Side-chain choices for a nanobody against a bacterial KTSC domain

This site on a bacterial KTSC domain-containing protein is built mostly from loops, with a few nonpolar side chains set among lysines, glutamates and exposed backbone. A binder has to cover the nonpolar patches while replacing the hydrogen bonds that nearby polar groups would otherwise make with water.

Target sequence: MNHHPVKSSRIASVGYDETSSTLEIRFHRTGTLQYLGVPSRIFRDFLVVVSKGRFYDGVIKGKFPEQKPNSR

Starting nanobody (VHH): EVQLVESGGGLVQPGGSLRLSCAASGFSISDGSISWVRQAPGKGLEWIGRIDEGGFIEYNPSLKSLVTISRDNSKNTLYLQMNSLRAEDTATYYCATNREPDGDGSKTYWGQGTTVTVSS

Backbone model:
């Protein structure tokens, strides 16, 4: 999936696959995680919010099933 | 000791209906978000829907006409009602919940899955 670089001390980039509703977040220090069942609206909001880390902590973290990429 | 145990899978004919159960232990299903996810043979995971702690239900738009999520808090059990089943609905069905958020990420707990085969 295509990634959008973002300005954040925690988050390097964000990608979204509309077909699977999968949000992918690449963190600067801890690697990449995927989130299942994320509505596309949440992805669009993520791209425009000022604080990416606060948005992640409040809206995404712990709310959607989480997996590592390439888990096959 | 968080555990999720799915049941109710089996062989069903096309056009049939099936209700799956997800029995939770070690936590209350009303205290967080819990999802249904499926995996067809040879395919990736497909999210079906979830119910959050406030009782709000969100479905995968592709599936929302075919499925209904409900829960019974007294039995600590989540349900997935599936109707008008087709061969493409053949999959292993899992429930999943997130707990223990820490820094970047949380822990997702998965059940073992229950297999649904739709075949004539």

All structures and outcomes here come from computation, and none has been checked by experiment. Numbering runs sequentially along each chain, not by an antibody scheme. Each round modifies the best design so far, called the reference, and is compared with it.

At the start, the binder's framework residues Val37, Leu45 and Trp47 gather around target Leu36, while its Ser35, Ala96, Thr108 and Trp110 surround target Pro65. The middle of CDR3 reaches toward target Arg10, Tyr56 and Lys61.

Round 1 tries N98H in CDR3, and the design ranks far lower. Binder Asn98 rests against target Gly62 and hydrogen-bonds to the backbone of Phe64. The histidine variant cannot be placed reliably, so its contacts are unknown, but a rigid ring may fit poorly so close to the target's main chain.

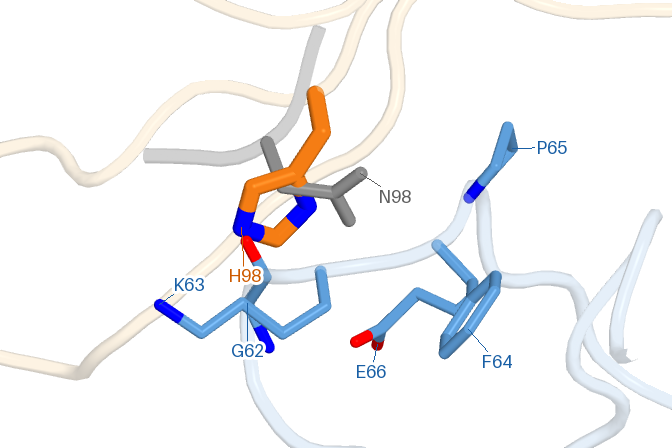
N98H beside target Gly62 through Glu66, with the old side chain in gray, the new one in orange and target residues in blue. Throughout, dashed lines are the polar contacts of just the one model drawn; the discussion ignores those that don't recur across predictions.

Round 2 combines R50F and E53Y in CDR2, and predicted binding is greatly reduced. Binder Arg50 hydrogen-bonds to the backbone of target Gly37 and lies against Phe64, whereas Glu53 has no consistent partner. No dependable complex emerges, and this round cannot separate the two substitutions.

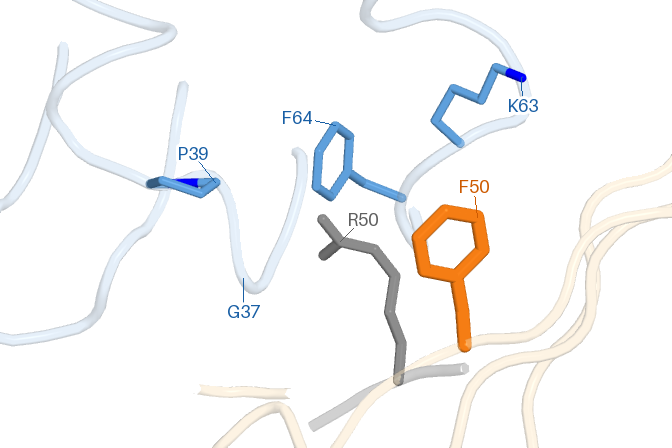
R50F with target Gly37, Pro39, Lys63 and Phe64.

In round 3, R50F is made alone, and computed binding goes down sharply. This substitution is therefore enough to leave the binding geometry uncertain. Phenylalanine offers a surface for packing, but it cannot replace arginine's hydrogen bond to target Gly37, which is a likely cause.

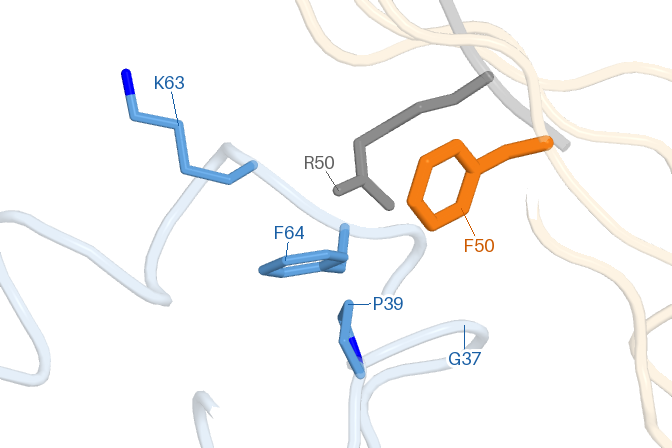
The single substitution R50F near target Gly37 and Phe64.

With R50W and E53W in round 4, the modelled interface deteriorates badly. The variant has no trustworthy placement. Tryptophan does carry a hydrogen-bond donor, but its stiff ring probably cannot present it to target Gly37 as flexible arginine does. Position 53 may also contribute.

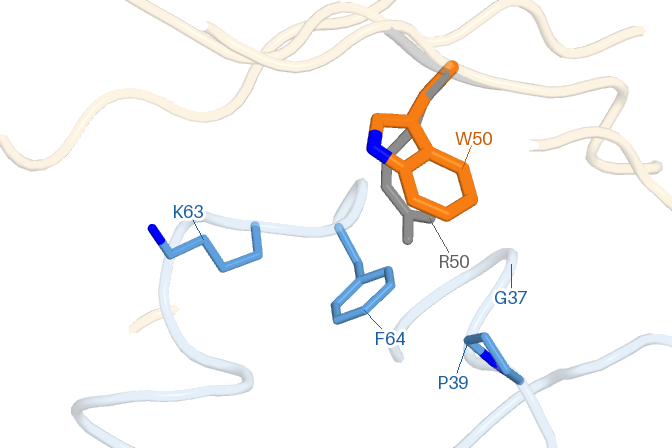
R50W laid onto the earlier design's pose, with target Gly37, Pro39 and Phe64.

Round 5 pairs R50Q with N98Q and ranks far lower. Both positions stay polar, yet no clear binding mode survives. Glutamine is shorter than arginine and longer than asparagine, so it could miss the backbone of target Gly37, of Phe64, or of both. Hydrogen bonds need the proper reach as well as the proper chemical group.

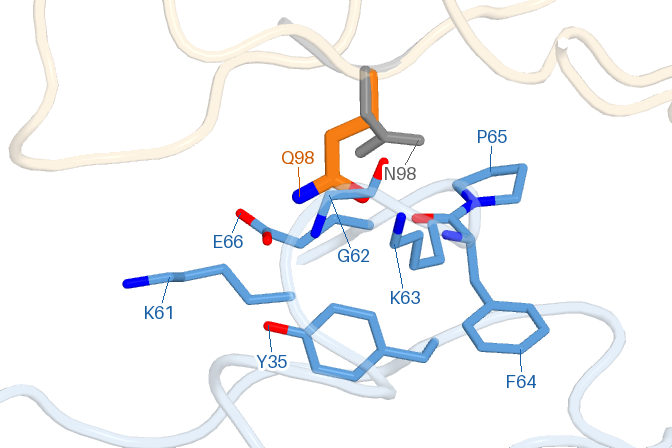
N98Q laid onto the earlier design's pose, with target Tyr35 and Lys61 through Glu66.

Round 6 makes D104G in CDR3, and predicted binding is improved. Binder Asp104 forms a salt bridge with target Arg10, touches Phe27 and Thr30, and hydrogen-bonds to Thr30. Glycine keeps none of these, and binder Trp110 also loses its contact with target Pro65. The contacts do not explain the gain. Possibly glycine relaxes the loop or avoids the cost of stripping water from a carboxylate. D104G joins the reference.

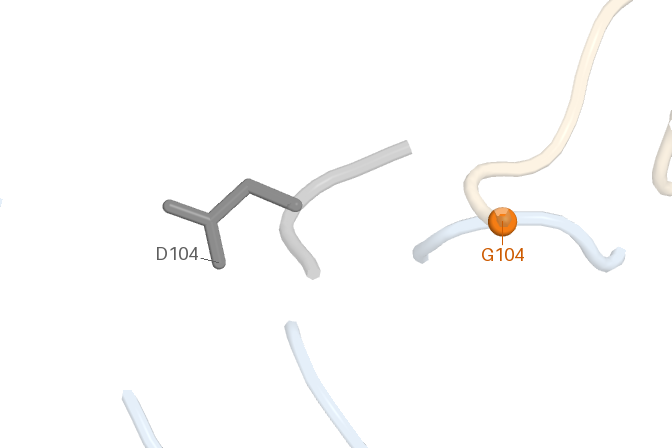
D104G with the old binder laid onto the new pose, and no target residue close enough to be drawn.

N98Y follows in round 7, and computed binding drops steeply. In the new reference, binder Asn98 hydrogen-bonds to the backbone of both target Gly62 and Phe64. The tyrosine variant's position is unresolved, and its hydroxyl presumably sits too far out to take over the short amide's role.

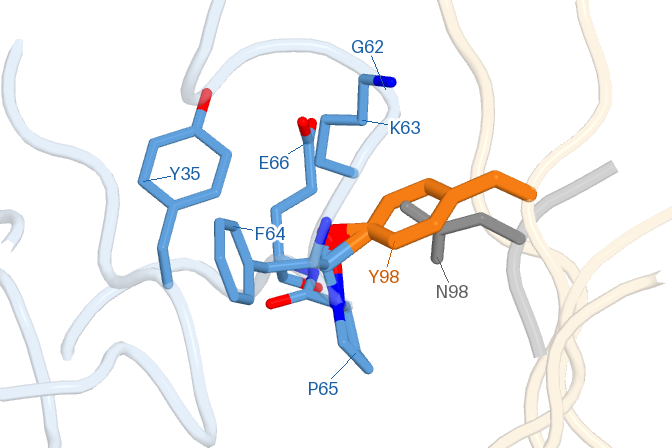
N98Y with target Tyr35 and Gly62 through Glu66.

Round 8 introduces A96V at the base of CDR3, and the design ranks much lower. The methyl group of binder Ala96 sits against target Pro65. Valine yields no credible complex, which suggests that there is little room here for a branched side chain, even a nonpolar one.

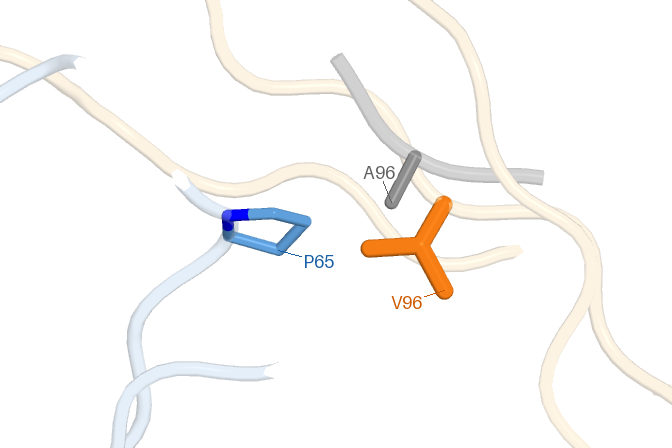
A96V next to target Pro65.

In round 9, N98W and T108E are made together, and the modelled interface deteriorates severely. Besides the backbone bonds of binder Asn98, this puts at stake Thr108, which touches target Pro65 and hydrogen-bonds to the backbone of Glu66. The new contacts cannot be read. Bulk at 98 or a negative charge near target Glu66 could each be responsible.

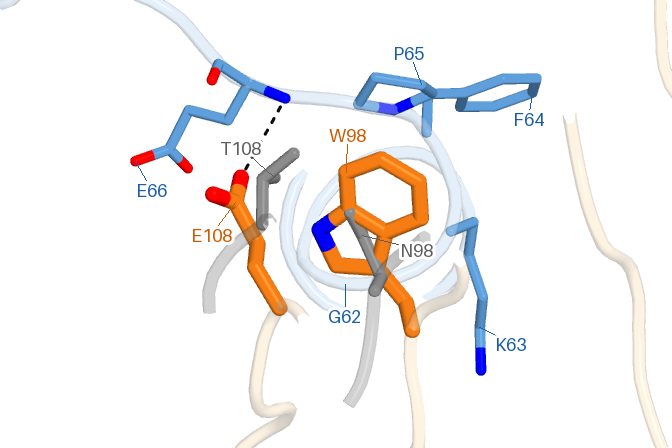
N98W and T108E along target Gly62 through Glu66.

Round 10 tests T108N, and predicted binding is strongly reduced. Asparagine can still make hydrogen bonds, but the variant finds no convincing fit. It lacks threonine's methyl group, so poorer nonpolar contact with target Pro65 is one plausible reason.

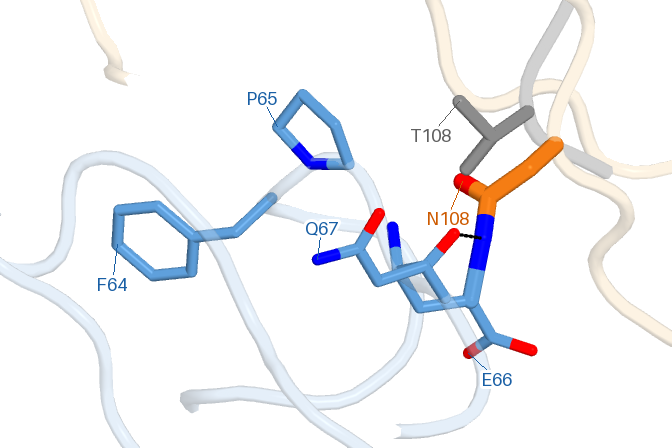
T108N with target Phe64, Pro65, Glu66 and Gln67.

E58M and N98W, in round 11, rank far below the reference. Binder Glu58 in CDR2 only grazes target Pro39, while Asn98 bonds to the backbone of Gly62 and Phe64. Earlier rounds make tryptophan the likelier culprit, but with two substitutions and no reliable structure, methionine cannot be cleared.

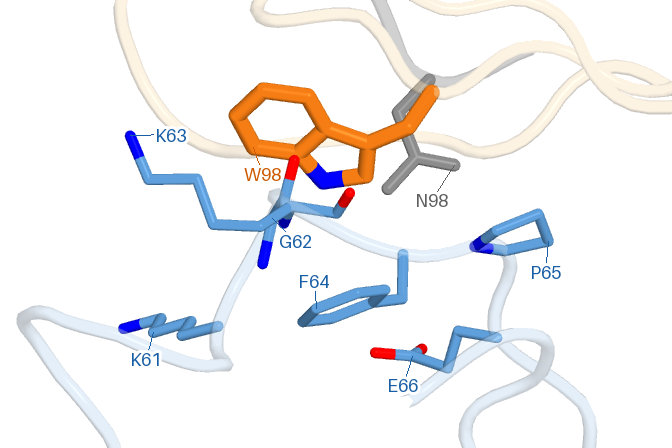
N98W laid onto the earlier design's pose, with target Lys61 through Glu66.

Round 12 tries N98T, and computed binding goes down by a wide margin. Threonine is small and polar, yet it too leaves the docking uncertain, so size alone cannot account for this position. Branching close to the main chain may keep its hydroxyl from meeting the backbone of target Gly62 or Phe64.

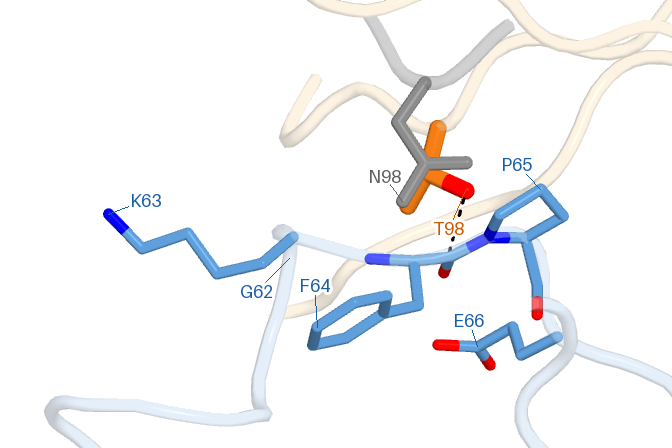
N98T facing target Gly62, Lys63 and Phe64.

With S106D in CDR3, round 13 ranks lower. In the reference, binder Ser106 lies against target Gly62, whereas aspartate gives up that contact and merely brushes Lys61. No salt bridge appears despite the nearby lysine, so the added charge seems to earn nothing in return for the lost packing.

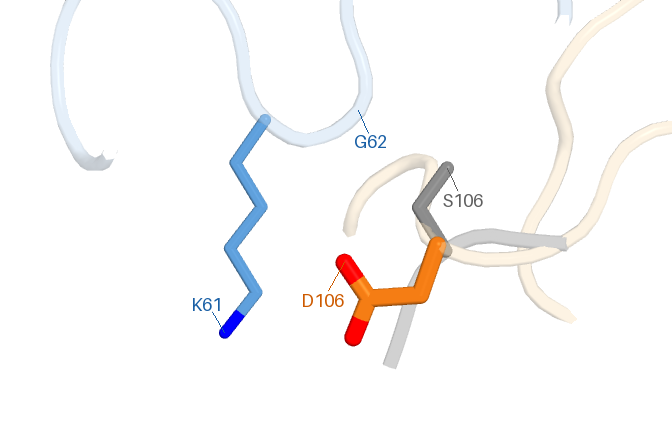
S106D near target Lys61 and Gly62.

Round 14 makes S35T in CDR1, and the modelled interface deteriorates greatly. Binder Ser35 now has only a glancing contact with target Pro65, and the threonine variant cannot be positioned with confidence. So light a contact does not explain so large a loss, although the extra methyl might crowd its neighbours.

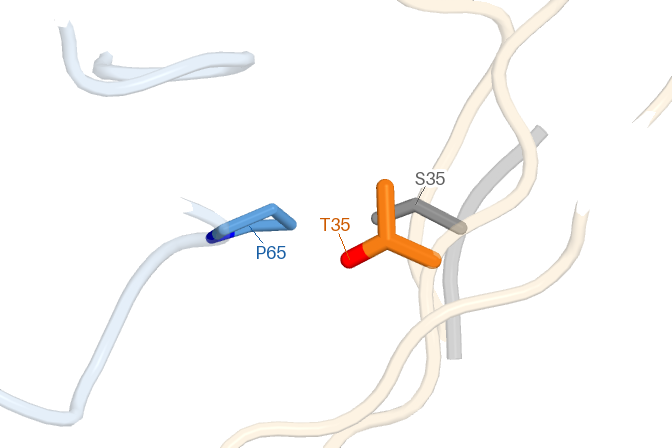
S35T beside target Pro65.

Round 15 introduces T108M, and the modelled interface improves. Threonine touches target Pro65 and bonds to the backbone of Glu66, whereas methionine drops that bond and lies along Gly62, Lys63, Phe64 and Pro65. Its long, flexible, nonpolar side chain appears well suited to following this loop.

The whole binder also shifts. The backbone of its Leu45 gains a hydrogen bond to target Gln67, its Pro61 meets target Thr19, and its Ser62 replaces Asn60 in bonding to the Thr19 backbone. Binder Val37 loses contact with target Leu36, as does binder Arg50 with target Phe64. Some of the gain may come from this rearrangement. The reference now carries D104G and T108M.

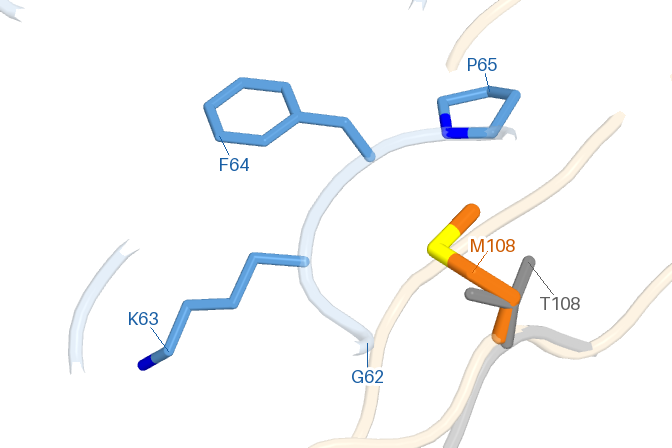
T108M with the old binder laid onto the new pose, beside target Gly62 through Pro65.

In round 16, M108V ranks far lower. Valine keeps the position nonpolar but gives no well-defined complex. It probably cannot span target Gly62 through Pro65 as methionine does, and it also lacks the hydroxyl with which threonine bonds to Glu66.

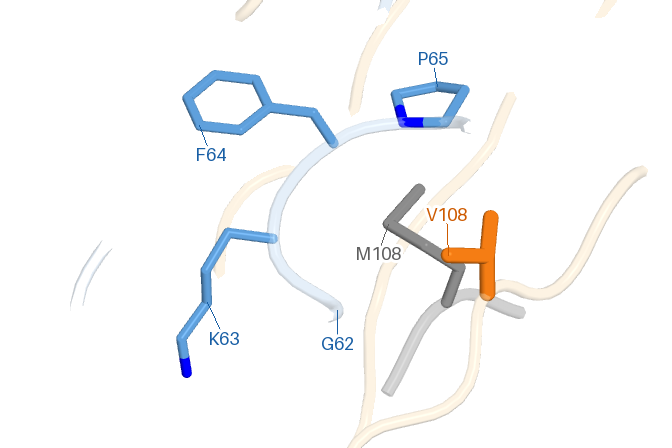
M108V with target Gly62, Lys63, Phe64 and Pro65.

Round 17 applies R50F to the current reference, and predicted binding is again greatly reduced. The variant's placement is unreliable. Since binder Arg50 now keeps only its hydrogen bond to the backbone of target Gly37, the result strengthens the inference that this polar link is what phenylalanine fails to supply.

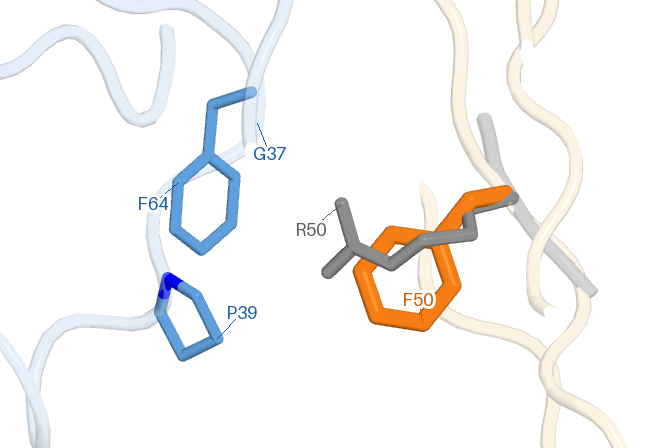
R50F near target Gly37, Pro39 and Phe64.

Round 18 combines N98S and G103P in CDR3, and computed binding goes up. In the shifted reference, binder Asn98 only leans on target Lys63. Serine keeps that contact and adds a hydrogen bond to the backbone of Gly62. Position 103 has no lasting target contact as either glycine or proline, though proline may stiffen the loop. Meanwhile, binder Glu100 loses a salt bridge with target Lys63, and binder Ser106 loses a hydrogen bond to the Gly62 backbone. Neither substitution can be credited alone, and both are kept.

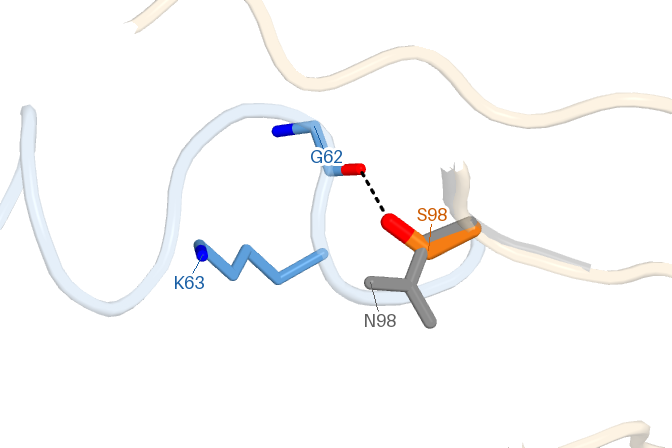
N98S beside target Gly62 and Lys63.

The best design overall carries N98S, G103P, D104G and T108M. It ranks far higher than the start, and its interface is predicted with moderate confidence.

Final sequence: EVQLVESGGGLVQPGGSLRLSCAASGFSISDGSISWVRQAPGKGLEWIGRIDEGGFIEYNPSLKSLVTISRDNSKNTLYLQMNSLRAEDTATYYCATSREPDPGGSKMYWGQGTTVTVSS

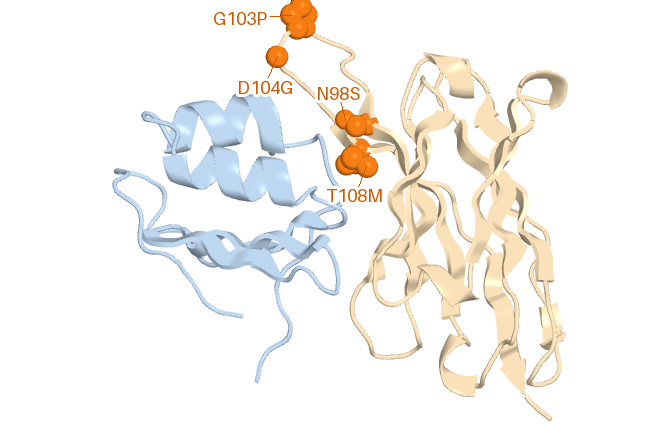
The whole final complex, with the target in pale blue, the binder in pale orange and side chains that differ from the start as orange spheres.

For this target, the predictions favor a binder that combines framework packing with well-placed hydrogen bonds to the target's backbone. Binder Leu45 and Trp47 cover target Leu36, binder Asn60, Pro61 and Ser62 meet target Thr19 and Ser20, and binder Trp110 rests on target Pro65, although none of these positions is varied here. Among those that are, position 50 favors arginine, a long donor that reaches target Gly37. Position 108 favors methionine, a flexible nonpolar chain that follows target Gly62 through Pro65. Position 98 favors a short polar side chain without branching at the beta carbon, either asparagine or, alongside Pro103, serine.

The predictions also favor small binder residues elsewhere, namely Ser35, Ala96, Gly104 and Ser106. They argue against aromatic rings at 50 or 98, beta-branched replacements at 35, 96 or 98, asparagine or valine at 108, and aspartate at 106.